The target is a single-strand DNA-binding protein from Glycomyces.

Target sequence: MEFHFAVEGQIVRRSPEVFATPNGNQGVRFELAHKPTYRDAAGKWVEGKTQFFDITCWGALADNVLASFERYDTVTVTARNLYAQESGGFAHLKVTAENVAASLRFNTVTPARKERVANAEVRSADGENLPVTVEDPWAGTNAQPAPQPAAA

Starting binder sequence: GSYDFEDGDVFLVKGGNGPFYDPNSPYIDVEVPRFDKEEGPYESPAYKVRKEDFEEVDREVEELIRENPDLSAREKAKKVKKILKKYEKRAKQ

Structure prediction before any mutation:
């Protein structure tokens, strides 16, 4: 039986931050606040209680989230998992993100594109290595590479 | 590590993500949820402040929380609400 959902919310408390598991793996996490809205029987918009999610990101997604977002930014998180972890009398909603996307309902976005390394050649062992030439065939369209790792 | 909600922390939620959000409004709603480890989050009324004031509001709230680490979540939230009321009053002028 499949489980797949998306939730839009605001990054709260702190900007996305690096963390380490006991096993030494590194990820990025943040907390998300979602305020549901509904139409009532009369067609009027009403607000429900704010829901809070603990979001964990891994790999290249984590690197991009860390570089892209800060506290108060609105994002949409897609995921195929959700579990409640009880602490005291309260359940914490834990999510491992499949994707984290900027919400264009509230902001414009300028994507950063990592510049590719063009043209690398190696000559045979018979006496000459080919020069490794890095040329940007898109010169004039992208002034510098992004400071972050390439997106996955 | 990272603080979870179970420790009774206080923080802001910045409005403007509902279906009736007006991107042209000079105002935003700001909420102050607080967390109680026994009962979970408590709702807060929204305080309407000017968008241009939010950075100052956020800075004042962070400073207040940092300077009062020993206050309960309820006590912190009470002091934060006084800050929000000040900016809400300013927004009405």

Nothing here comes from a binding experiment; every structure and effect is a prediction.

Binder Pro33 and Phe35 share a strand, where the proline has no steady contact and the phenylalanine rests against target Phe90. Is predicted binding increased, decreased or unchanged by Pro33Ile/Phe35Met? Greatly increased, and this mutant becomes the parent. Ile33 reaches target Phe52, Met35 keeps Phe90, and binder Tyr3 and Glu43 pick up target Glu31 and Thr50. Isoleucine probably suits both the strand and the aromatic surface better than proline, though neither substitution is tested alone.

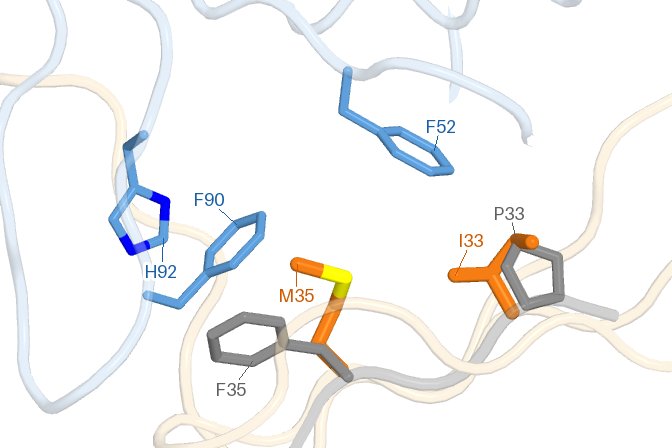
Pro33Ile/Phe35Met is shown with target Phe52, Phe90 and His92, with old side chains gray, new ones orange and target residues blue. Here and below, any dashes link polar atoms that lie close in one sampled model; only those that persist from model to model count as bonds in the text.

Binder Gly15, in a loop, grazes target Gln10. Would Gly15Asn make a stronger or weaker candidate in the model? Neither; it seems about equivalent, and the parent stays. Asn15 lies against target Lys35, but the added contact brings no evident benefit.

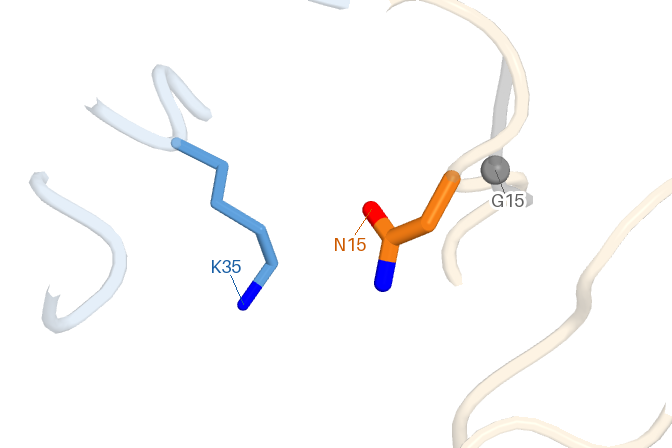
Gly15Asn is shown with target Lys35.

Binder Lys14, in a strand, and Phe54, in a helix, both lean on target Tyr72, and the Lys14 backbone hydrogen-bonds to target Gln10. Does Lys14Met/Phe54Tyr reduce predicted affinity? No, it stays about the same, so the pair is not kept. Met14 and Tyr54 preserve those contacts, plausibly because a long chain and an aromatic ring remain, and a backbone bond needs no particular side chain.

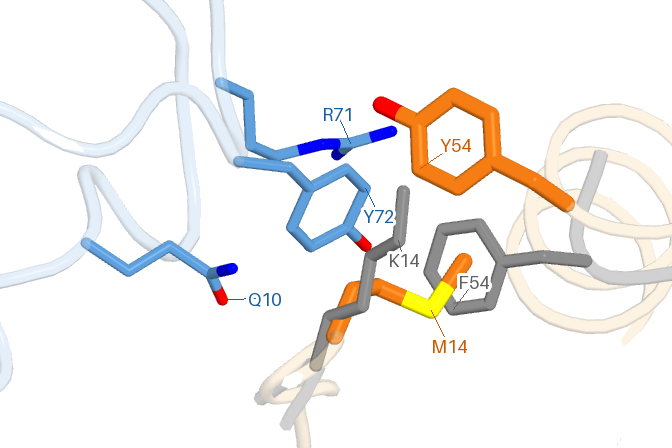
Lys14Met/Phe54Tyr is shown with target Gln10, Arg71 and Tyr72.

Binder Glu38 sits in a loop, brushing target Gly88, Gly89 and Phe90. How does Glu38Lys rate in the prediction: helpful, harmful or neutral? Roughly neutral, and it is set aside. Lys38 only skims the glycines, so the reversed charge apparently has little to act on.

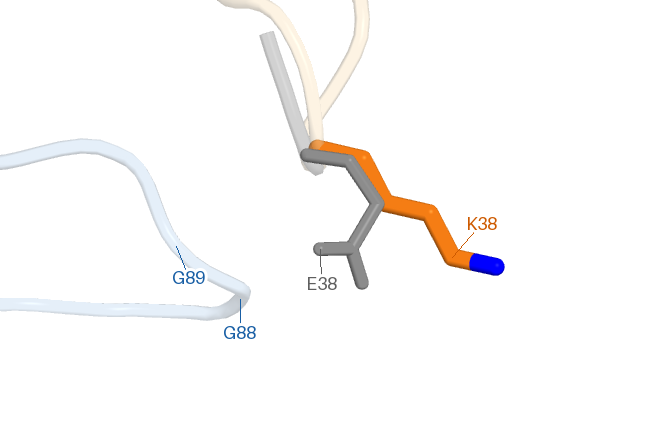
Glu38Lys is shown with target Gly88 and Gly89.

From its strand, binder Phe11 covers target Val12, Arg13 and Phe52. Does Phe11Val increase computed binding, decrease it or leave it unchanged? It decreases it, and the parent stands. Val11 retains Val12 and Arg13 but loses Phe52, suggesting that it is too short to span the patch.

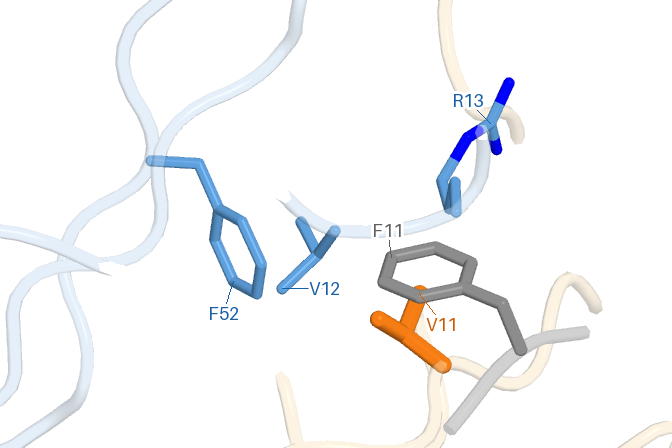
Phe11Val is shown with target Val12, Arg13 and Phe52.

Binder Tyr3, in a loop, contacts target Glu31, while Leu12, in a strand, meets target Tyr72. Would Tyr3Trp/Leu12Gln be a stronger or weaker predicted binder? Much weaker, it seems, and it is discarded. The mutant cannot be placed reliably on the target, so its contacts are unknown. Either the bulkier ring or the loss of a hydrophobic partner for Tyr72 could be responsible.

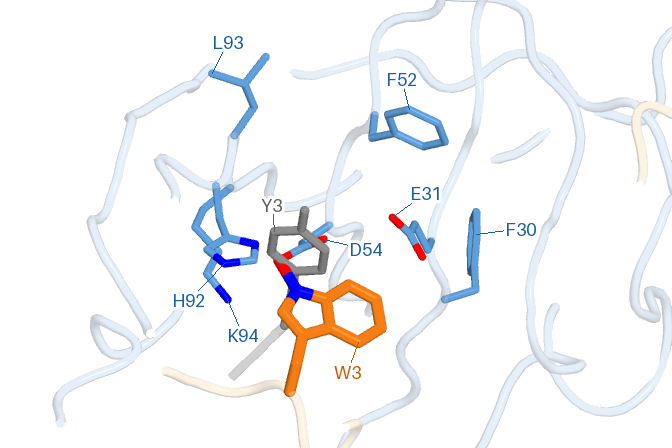
Tyr3Trp is shown with target residues including Glu31, Phe52 and His92.

In the parent, Tyr3 still touches target Glu31, and nearby binder Glu6 just reaches target Arg13. Does Tyr3Asp/Glu6Asp lower modelled affinity? No, it leaves it much as it is, and the parent is retained. Asp3 forms a salt bridge with target Arg29 and a backbone hydrogen bond to Arg13, perhaps offsetting the missing ring. Asp6 remains peripheral.

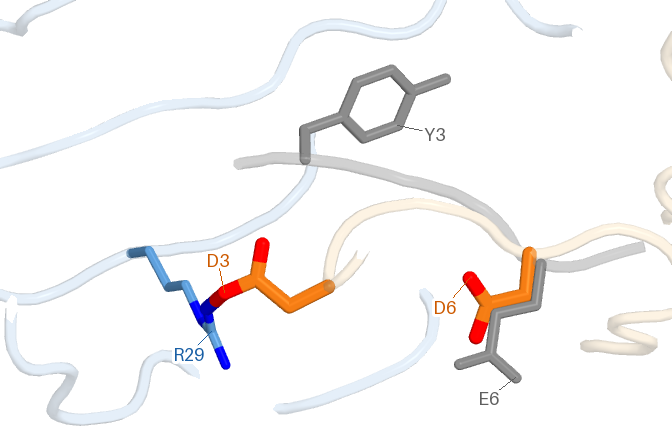
Tyr3Asp/Glu6Asp is shown with target Arg29, with the old binder overlaid on the new pose.

Binder Phe5, in the same loop, lies against target Arg13, Glu31 and Phe52. Is Phe5Met predicted to help, hurt or be neutral? It helps, giving a new parent. Met5 keeps those partners and adds backbone hydrogen bonds to target Glu31 and His92, while binder Asp4 hydrogen-bonds to target Ser87. A flexible hydrophobic chain may let the loop settle better than a rigid ring does.

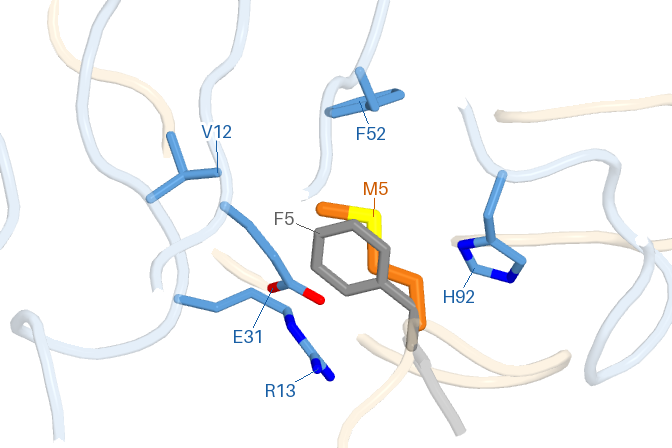
Phe5Met is shown with target Val12, Arg13, Glu31, Phe52 and His92.

Binder Asp9, in a strand, forms a salt bridge with target Arg13. Binder Glu43, in a loop, forms one with target Lys35 and hydrogen-bonds to target Thr50. With Asp9Pro/Glu43Leu, does predicted binding rise, fall or hold? It falls sharply, and the mutant is dropped. Pro9 has no lasting contact, Leu43 offers only packing against target Thr50 and Phe52, and the binder shifts position. The lost salt bridges are a likely cause, although proline may also distort the strand.

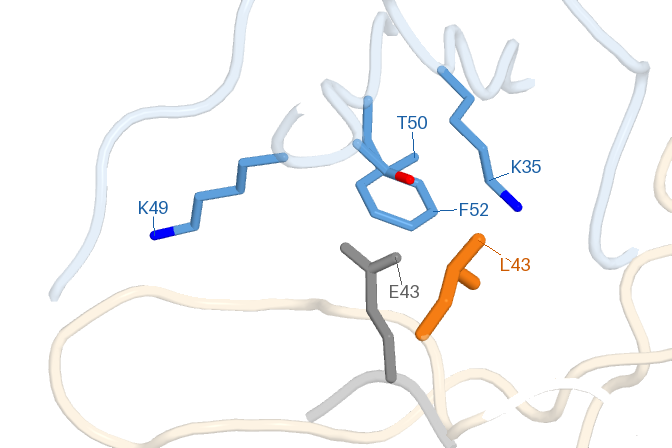
Glu43Leu is shown with target Lys35, Lys49, Thr50 and Phe52.

Binder Phe11 still spans target Val12, Arg13 and Phe52. Would the model make Phe11Trp a stronger or weaker candidate? Weaker, it seems, so phenylalanine stays. Trp11 keeps Arg13 and Phe52 but misses Val12, and binder Met5 loses its bond to target His92. Since valine also falls short, the site appears to select for shape as well as hydrophobicity.

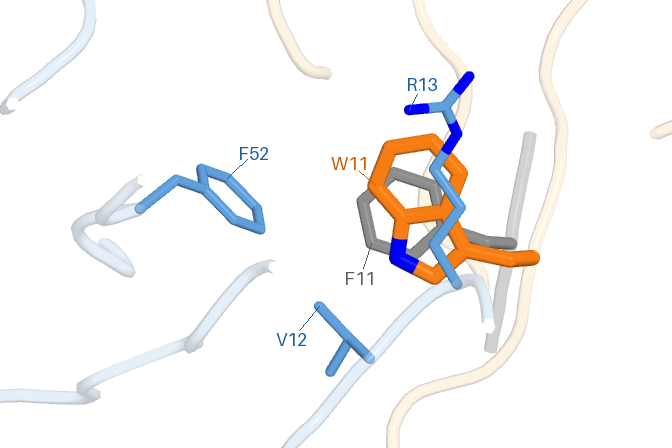
Phe11Trp is shown with target Val12, Arg13 and Phe52.

Binder Gly18, in a loop, makes glancing contact with target Arg105. Does Gly18Ser reduce expected affinity? No, it changes little and is not adopted. Ser18 finds no steady partner, consistent with a position at the fringe of the interface.

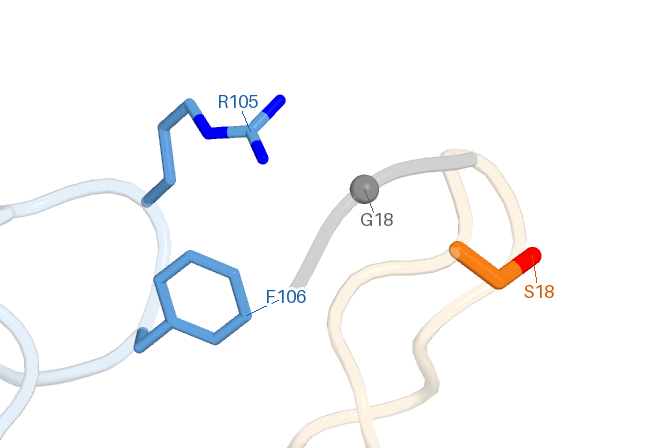
Gly18Ser is shown with target Arg105 and Phe106.

Binder Met5 nestles against target Arg13, Glu31 and Phe52, and Phe20, in another loop, touches target Trp45. Does Met5Asp/Phe20Lys help, hurt or do nothing in the prediction? It hurts, and is not carried forward. Neither new residue holds a contact, and binder Tyr3 loses its backbone bonds to target Arg13 and Arg14. Charged groups probably replace hydrophobic packing poorly here, but the loss cannot be pinned on either substitution.

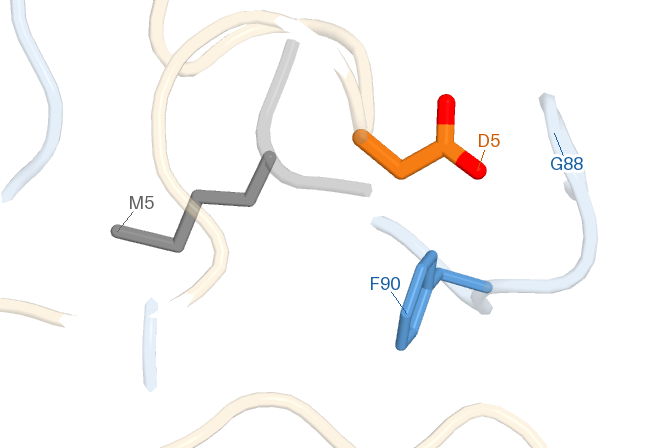
Met5Asp is shown with target Gly88 and Phe90, with the old binder overlaid on the new pose.

Binder Asp7, in a loop, is hydrogen-bonded to target Gly88, backbone to backbone. Is computed binding increased, decreased or unchanged by Asp7Glu? Essentially unchanged, so the parent remains. Glu7 merely grazes target Gly88 and Phe90, which suggests that the bond is dispensable.

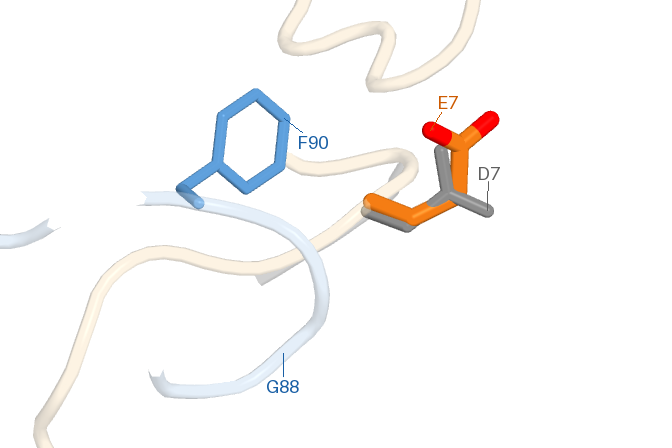
Asp7Glu is shown with target Gly88 and Phe90.

Binder Ala73 lies in the second helix, with no steady target contact. Would Ala73Gly be a stronger or weaker predicted binder? Stronger, it seems, and it takes over as the parent. Gly73 also stays clear of the target, while binder Met5 loses its backbone bond to target Glu31 and binder Ile33 leaves target Phe52. The contacts do not explain the gain.

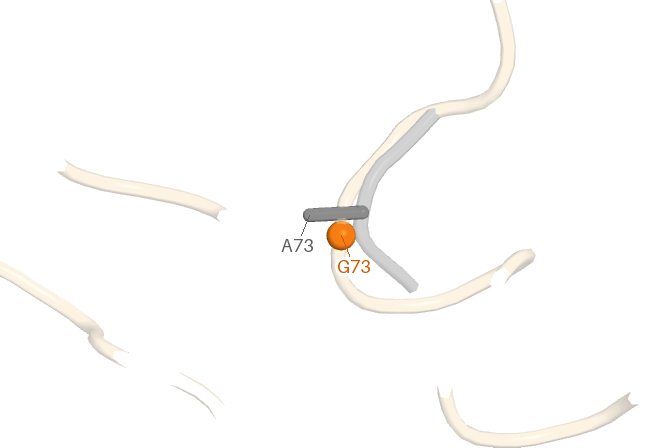
Ala73Gly is shown, with no target residue near enough to draw.

Binder Met35 now reaches from its strand to both target Phe52 and Phe90. Does Met35Pro reduce modelled affinity? Yes, severely, and methionine stays. Pro35 holds only Phe90, and binder Met5 slips off target Arg13 and Glu31, although binder Ile33 regains Phe52. Proline is short and lacks a backbone amide hydrogen, so it likely compromises both the packing and the strand.

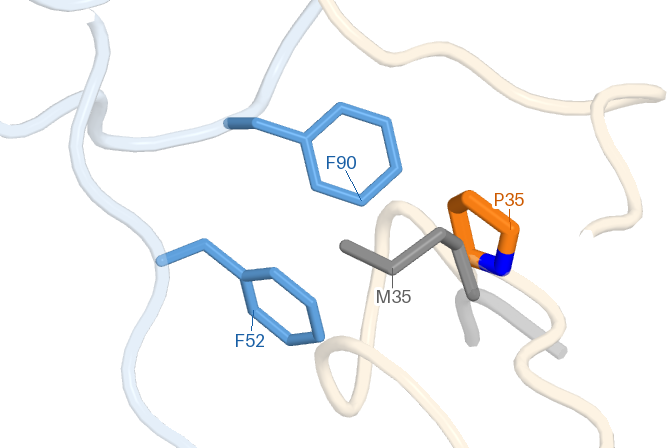
Met35Pro is shown with target Phe52 and Phe90.

Binder Glu6 now sits in its loop at the very edge of target Phe90. How does the prediction rate Glu6Tyr: helpful, harmful or neutral? Harmful, and the parent is kept. Tyr6 is just as marginal a partner for Phe90, leaving no clear structural reason for the decline.

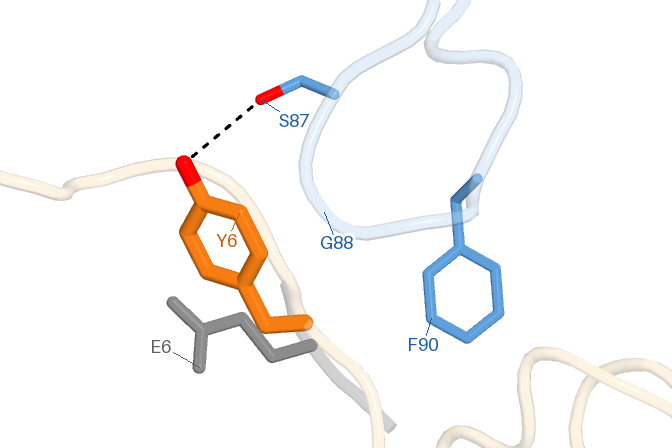
Glu6Tyr is shown with target Ser87, Gly88 and Phe90.

Binder Tyr21 rests on target Phe106, and Lys37, in a separate loop, lies along target Gly89 and Phe90. Does Tyr21Phe/Lys37Ile raise predicted binding, lower it or leave it unchanged? It is about unchanged, and the parent stays. Phe21 and Ile37 keep the same partners, suggesting that these contacts rely on carbon surfaces more than on the hydroxyl or the charge.

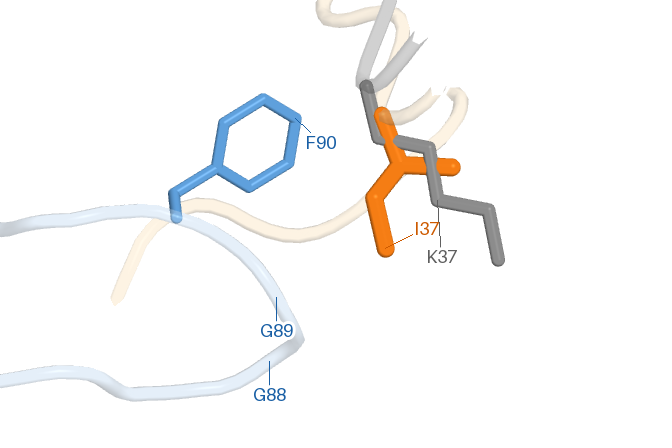
Lys37Ile is shown with target Gly88, Gly89 and Phe90.

The best design overall carries Phe5Met/Pro33Ile/Phe35Met/Ala73Gly. It is predicted to bind far better than the starting binder, and its interface is modelled with confidence.

Final binder sequence: GSYDMEDGDVFLVKGGNGPFYDPNSPYIDVEVIRMDKEEGPYESPAYKVRKEDFEEVDREVEELIRENPDLSGREKAKKVKKILKKYEKRAKQ

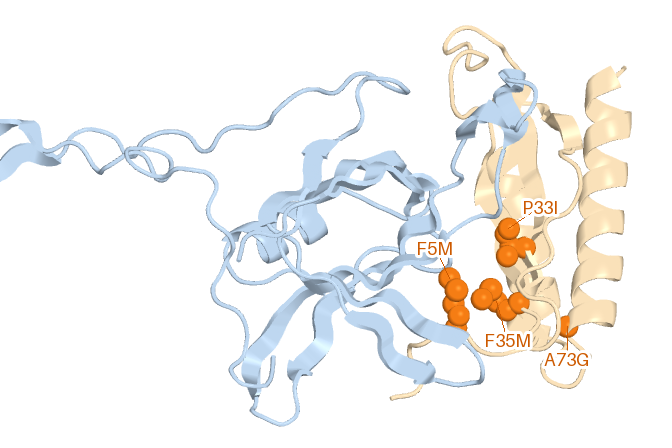
The final complex is shown with the target pale blue, the binder pale orange and the side chains that differ from the start as orange spheres.

The predictions favor well-fitted hydrophobic side chains around target Val12, Arg13, Phe52 and Phe90. On the binder, that means methionine at 5, phenylalanine at 11, and isoleucine at 33 together with methionine at 35. Glycine at 73 is also favored, for reasons the contacts leave open.

Around this core, the best model pairs acidic binder residues with basic target residues: Asp4 with Lys94, Asp9 with Arg13, Glu31 and Glu43 with Lys35, and Asp58 and Glu62 with Arg71. Binder Leu12, Lys14 and Phe54 supply packing for target Tyr72, and an aromatic ring at binder position 21 meets target Phe106. These roles rest on modelled contacts and paired substitutions, so they are less certain. Binder positions 7, 15, 18 and 38 tolerate the changes tried.

The predictions argue against proline at 35, valine or tryptophan at 11, and tyrosine at 6. They also disfavor, as pairs, tryptophan at 3 with glutamine at 12, removal of the acids at 9 and 43, and charged residues at 5 and 20.